# A minibinder against the PRC barrel domain of RimM

A glutamate sits on a strand of the PRC barrel domain of ribosome maturation factor RimM from Carboxydothermus hydrogenoformans, its charged side chain beside a patch of leucines. This domain is the target of a helical minibinder of 85 residues.

Target sequence: ENEFYLFQLKGLTVYDLNYQKIGVVRTVLKNPANDLLVIDTIHDKELLLPFIKVFVKEVNLPEGFIKVELLPGM

Starting binder: MVNIEFVLSLFRDMSAEELERENKEDPEKLMRDTIEKLKEKVRTLPPDSEEYRNARMLLQMYQEGGVDMFKQIVEYLLERYRRRQ

Here is the predicted structure of the unmutated complex.
């Protein structure tokens, strides 16, 4: 499967599609429906983001980052 | 994306002990009550507000993920609360 373990995702840098840093993955909430990323942002906030292809466009473990698309007006 | 402080605000009238108990004993009722709060926010808030966007996204997450997702988010909130005490 394309399953990712917590240790693989924890600590990865989160970028938007323009490679602007959003934050860092603090942890992942695993559940049968959808995994949720908990992201510590550069503005000292915590965000929840579903770990699904609508939002997560790339996971690059060798380079240590995740690329996400934030939907406009959402 | 949903701000965690927004999620916490939905339970501000409950103690951590009460929230933990309700989440263990009747998470479906707790979720239904929370969904009703979110629906009210979506009905009444300006669509261009941050609070509206958080409410709409969280509502969608609960409706798609069901009680399992709801319970896990509440468990995370309780764990977060304990870390910050």
């Amino acid at each position: 499967e394309n399953e990712f373990y917590l240790f693989q995702l924890k600590g990865l840098t989160v970028y938007d599609l323009n490679y602007q840093k959003i934050g860092v993955v603090r942890t992942v909430l695993k559940n049968p429906a959808n995994d949720l990323l908990v992201i510590d942002t550069i503005h000292d906030k915590e965000l929840l983001l579903p770990f699904i292809k609508v939002f997560v466009k790339e996971v690059n473990l060798p380079e240590g980052f995740i690329k996400v698309e934030l939907l406009p007006g959402m | 994306m949903v701000n965690i402080e927004f999620v916490l605000s939905l339970f501000r009238d409950m103690s951590a002990e009460e929230l933990e108990r309700e989440n263990k004993e009747d998470p479906e009722k707790l979720m239904r009550d929370t969904i009703e709060k979110l629906k009210e926010k979506v009905r009444t808030l300006p669509p261009d507000s941050e609070e509206y966007r958080n409410a709409r996204m969280l509502l969608q997450m609960y409706q798609e993920g069901g009680v399992d997702m709801f319970k896990q988010i509440v468990e995370y909130l309780l764990e977060r609360y304990r870390r910050r005490q």

All structures and outcomes here come from comparing computed models, and none is measured.

The target's glutamate, Glu46, meets Tyr76, Arg80 and Arg84 of binder helix 5. Binder Val2 and Ile4 form backbone hydrogen bonds with target Leu48 and Glu46, while helices 4 and 5 cover target Leu36 and Leu48. Every mutation is made in the binder, on the best design so far, called the template.

## The Glu46 strand and the Pro32 loop

The first mutant changes tyrosine 76 to methionine. The tyrosine lies against target Leu29 and Val38 and hydrogen-bonds to Glu46. Following this mutation, the complex is predicted to be less stable, and the template stands. Methionine gives up these partners for target Leu48. It probably cannot replace a ring that covers nonpolar surface while presenting a hydroxyl to the carboxylate.

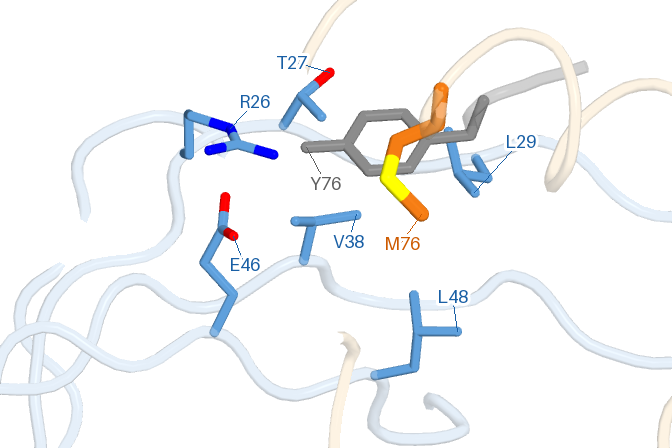
Tyrosine 76 to methionine near target Leu29, Val38, Glu46 and Leu48, with the old side chain gray, the new one orange and target residues blue. Throughout, dashed lines are the polar contacts of just the one model drawn; the text counts only contacts that most of the models share.

Asparagine 3, which grazes target Lys45, Glu46 and Leu47, is changed to threonine. Judged against the template, this confers improved binding in the model, and Thr3 is carried forward. Threonine itself only brushes Glu46 and Leu47, so contacts explain little. Its greater preference for an extended backbone may help, between two residues that pair with the target strand.

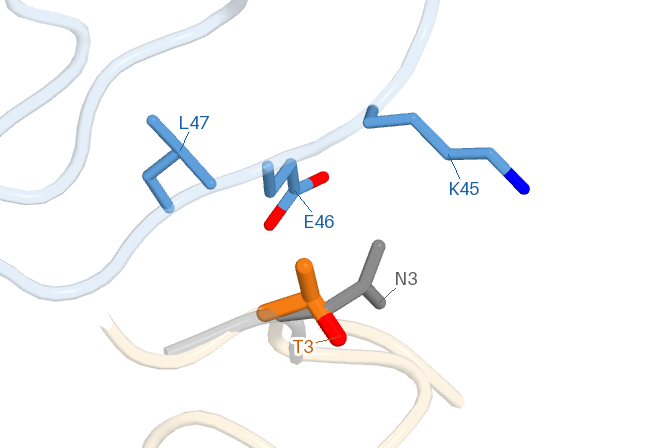
Asparagine 3 to threonine beside target Lys45, Glu46 and Leu47.

Aspartate 68 rests against target Pro32. Should the binder carry aspartate 68 to glutamate, its predicted affinity will hold roughly steady, so the template stays. The longer side chain keeps the charge and only skims the proline.

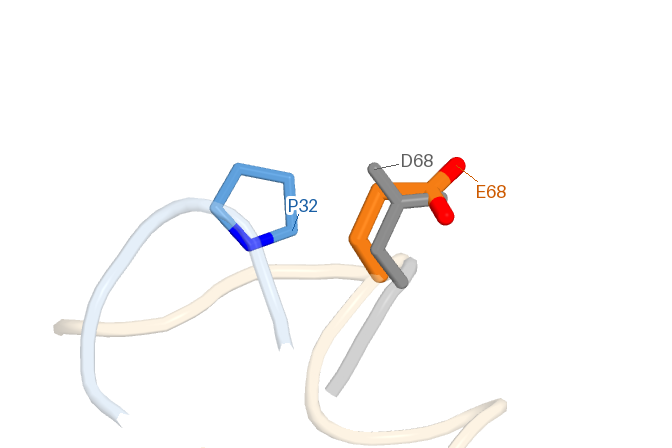
Aspartate 68 to glutamate at target Pro32.

The next mutant combines glutamate 5 to aspartate, glutamate 64 to glycine and aspartate 68 to glutamate. Glu5 lightly touches target Lys45, Glu64 grazes Ala33 and Asn34, and Asp68 meets Pro32. Relative to the template, the set seems to favor complex formation in the model, and all three are kept. Asp5 has no lasting contact, Gly64 brushes Ala33 and Glu68 lies against Pro32. Since Glu68 alone is neutral, the gain presumably involves the other mutations, though the contacts do not show how.

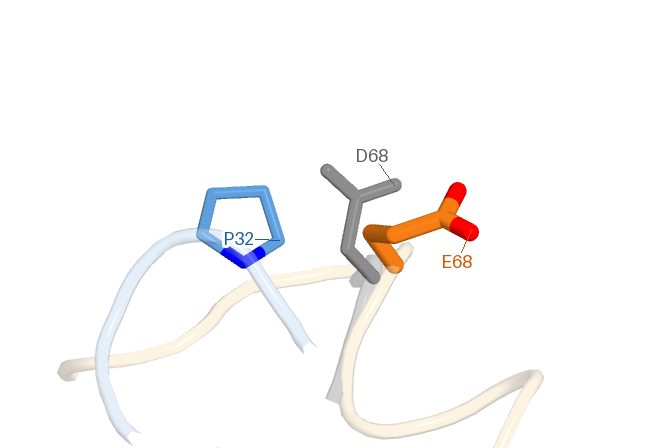
Aspartate 68 to glutamate, one of three mutations, at target Pro32.

## The leucine patch and its polar border

Valine 2 to proline, isoleucine 73 to methionine and arginine 84 to asparagine come together. Val2 bonds to the backbone of target Leu48, Ile73 covers Leu36 and Leu48, and Arg84 here just reaches Glu46. This variant shows far poorer predicted binding and is set aside. Pro2 and Met73 preserve the old contacts, while Asn84 leaves the target. Altered packing or the lost charge could be responsible, but no mutation is isolated.

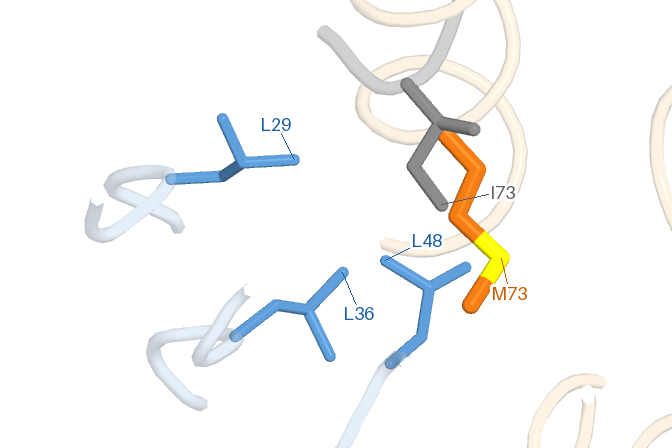
Isoleucine 73 to methionine among target Leu29, Leu36 and Leu48.

Threonine 3, now resting on target Leu47, is changed to tyrosine. Following the mutation, the modelled complex is about equally stable, and threonine stays. The ring adds contact with target Lys45 to no evident benefit. Both residues suit strands, so backbone preference may matter more here than size.

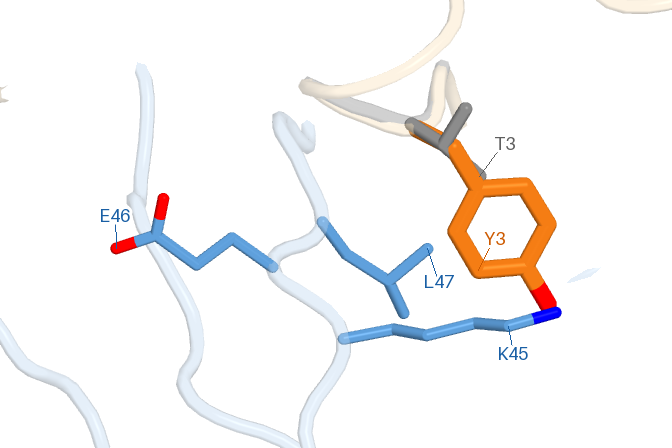
Threonine 3 to tyrosine beside target Lys45 and Leu47.

Arginine 80 lies along target Glu46 and forms a salt bridge with it. Judged against the template, arginine 80 to glutamine confers greatly diminished predicted binding, and it is dropped. Glutamine hydrogen-bonds to target Arg26 instead. A neutral amide there apparently cannot make up for the lost charge pair and packing.

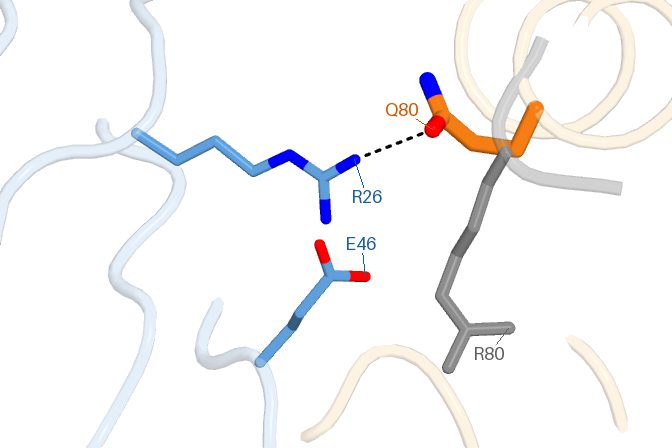
Arginine 80 to glutamine near target Arg26 and Glu46.

Another mutant joins arginine 53 to asparagine, methionine 69 to tyrosine and arginine 83 to lysine. Arg53 touches target Met74, Met69 touches Asn31 and Leu36, and Arg83 sits near the like charge of Arg26. Should the binder carry all three, its predicted affinity will fall sharply, so none is kept. Asn53 and Lys83 make no stable contact, while Tyr69 retains the methionine's partners. The rigid ring may fit poorly, but it cannot be singled out.

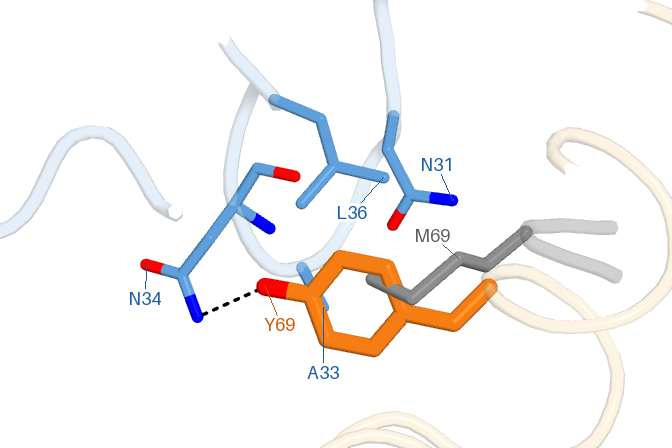
Methionine 69 to tyrosine near target Asn31, Asn34 and Leu36.

Glutamine 72, which contacts target Lys30 and hydrogen-bonds to its backbone, is changed to arginine. Relative to the template, this seems to favor the modelled complex, and Arg72 joins the template. The arginine leaves Lys30 and lies against target Leu29. Covering the leucine with its long aliphatic stem may be worth more than an exposed hydrogen bond.

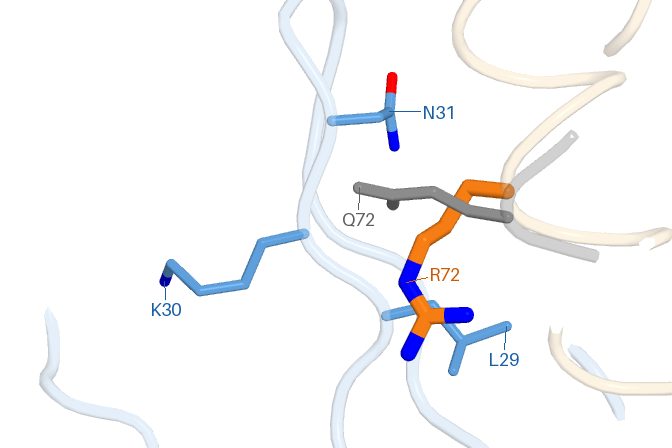
Glutamine 72 to arginine beside target Leu29, Lys30 and Asn31.

Methionine 61 to leucine is combined with glutamate 68 to asparagine and arginine 84 to glycine. Met61 spans target Leu36, Leu48 and Pro50, Glu68 meets Pro32, and Arg84 forms a salt bridge with Glu46. The variant shows poorer computed binding and is not retained. Leu61 misses Leu48, Asn68 only grazes Asn31 and Pro32, and Gly84 loses the salt bridge. Any of these losses could contribute, as could glycine's tendency to loosen a helix.

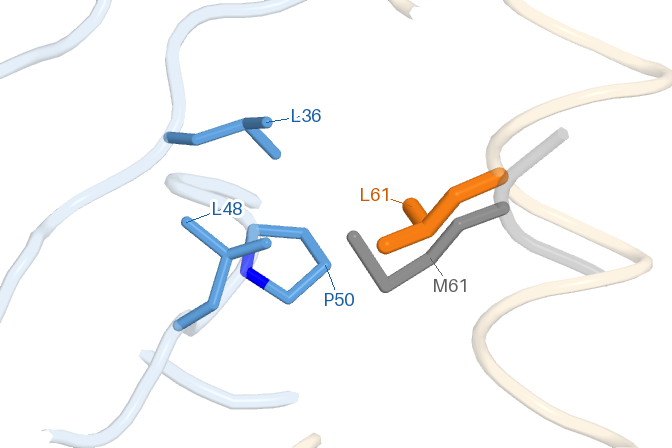
Methionine 61 to leucine over target Leu36, Leu48 and Pro50.

Methionine 57 to leucine comes with isoleucine 73 to methionine and arginine 83 to tyrosine. Met57 touches target Pro50 and Phe55, Ile73 covers Leu36 and Leu48, and Arg83 is near Arg26. Following these mutations, the predicted complex is much less stable, and the template stands. Leu57 loses Pro50, Met73 loses Leu36 and Tyr83 finds no regular partner. Both mutants containing Met73 fare badly, which casts suspicion on it without isolating it.

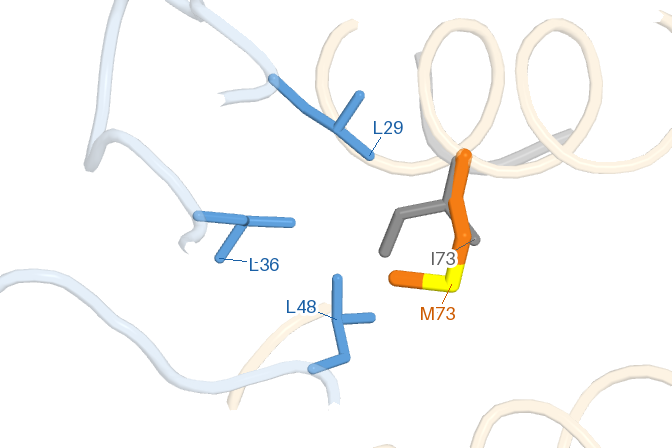
Isoleucine 73 to methionine near target Leu29, Leu36 and Leu48.

## Around Phe55 and Pro32

Methionine 57, against target Pro50 and Phe55, is changed to arginine. Judged against the template, this confers essentially no change in predicted binding, and methionine stays. Arginine keeps only Phe55, suggesting that the proline contact is dispensable.

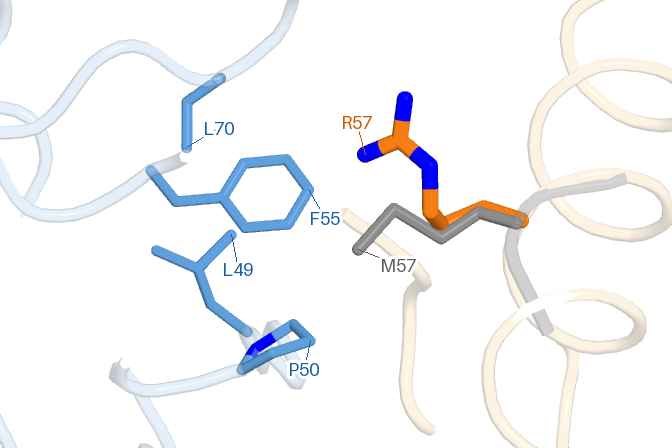
Methionine 57 to arginine near target Pro50 and Phe55.

Glutamate 68 leans on target Pro32. Should the binder carry glutamate 68 to glutamine, its expected affinity will stay about level, so the template is unchanged. The amide makes the same contact, and the charge appears unnecessary.

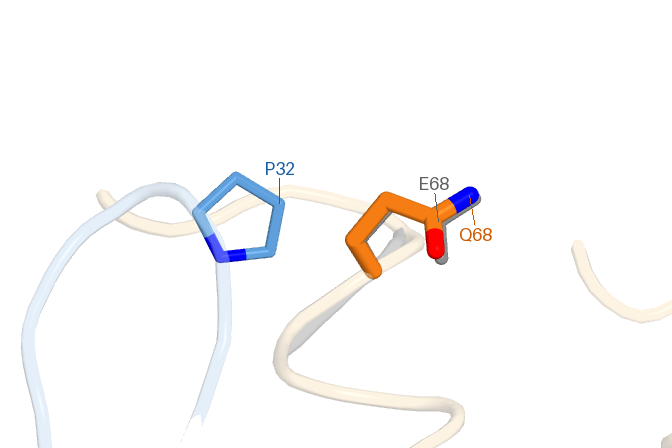
Glutamate 68 to glutamine at target Pro32.

Methionine 57 to alanine trims the side chain that meets target Pro50 and Phe55. Relative to the template, it seems to leave the modelled complex largely unaffected, and it is not adopted. Alanine holds neither contact, so this packing probably contributes little.

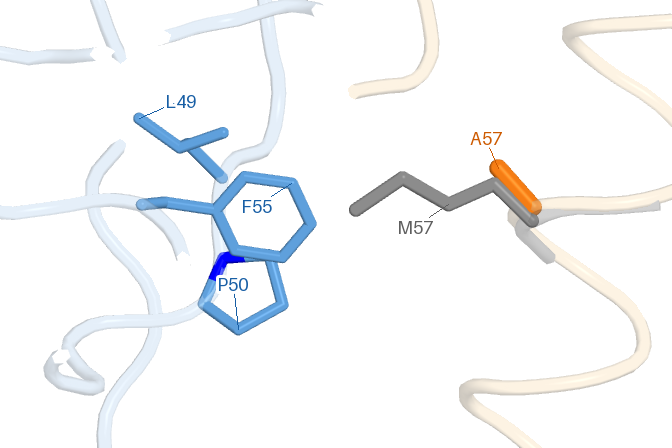
Methionine 57 to alanine near target Pro50 and Phe55.

Methionine 57 to arginine is now joined by methionine 69 to arginine and arginine 80 to glutamine. The original residues touch, respectively, target Pro50 and Phe55, Asn31 and Leu36, and Glu46. This variant shows far poorer predicted binding and is discarded. The model cannot place the binder reliably, so no new contacts can be read. Gln80 alone is very costly on an earlier template and may suffice to explain this. Arg57 alone is neutral, and the share of Arg69 is unknown.

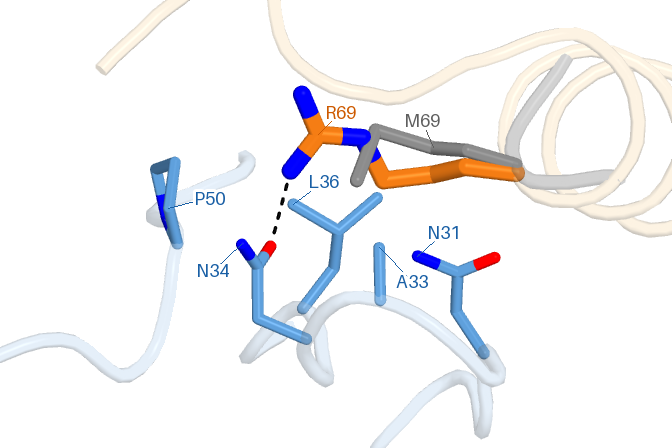
Methionine 69 to arginine near target Asn31, Asn34 and Leu36.

Glutamate 68, at target Pro32, is changed to methionine. Following this mutation, the computed complex is about as stable as before, and glutamate stays. Methionine also rests on the proline, where a nonpolar side chain apparently offers no advantage.

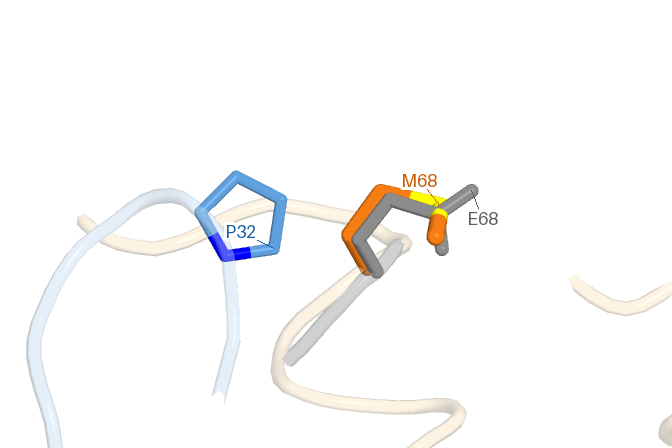
Glutamate 68 to methionine at target Pro32.

## The whole interface

The best design carries Thr3, Asp5, Gly64, Glu68 and Arg72. It is predicted to bind far better than the starting binder, with a confidently modelled interface.

Final binder: MVTIDFVLSLFRDMSAEELERENKEDPEKLMRDTIEKLKEKVRTLPPDSEEYRNARMLLQMYQGGGVEMFKRIVEYLLERYRRRQ

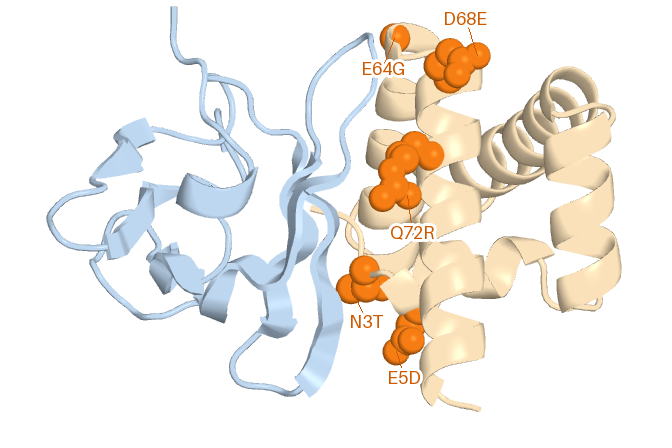
The final complex, with the target pale blue, the binder pale orange and side chains that differ from the start as orange spheres.

The predictions favor a binder that surrounds target Glu46. Arginine at binder position 80 supplies a salt bridge, and tyrosine at 76 supplies a hydrogen bond while covering target Thr27, Leu29 and Val38. Arg84 adds another salt bridge, though its value is never isolated. Binder residues 2 and 4 pair with the target backbone, with threonine or tyrosine suiting position 3, and arginine is preferred to glutamine at 72, over target Leu29.

Binder Met61, Met69 and Ile73 form the nonpolar cover around target Leu36 and Leu48. Keeping them is prudent, although their replacements fare worse only in combinations. Positions 57 and 68 tolerate varied side chains. The changes the predictions most clearly warn against are those that take the binder's charge or hydroxyl away from target Glu46.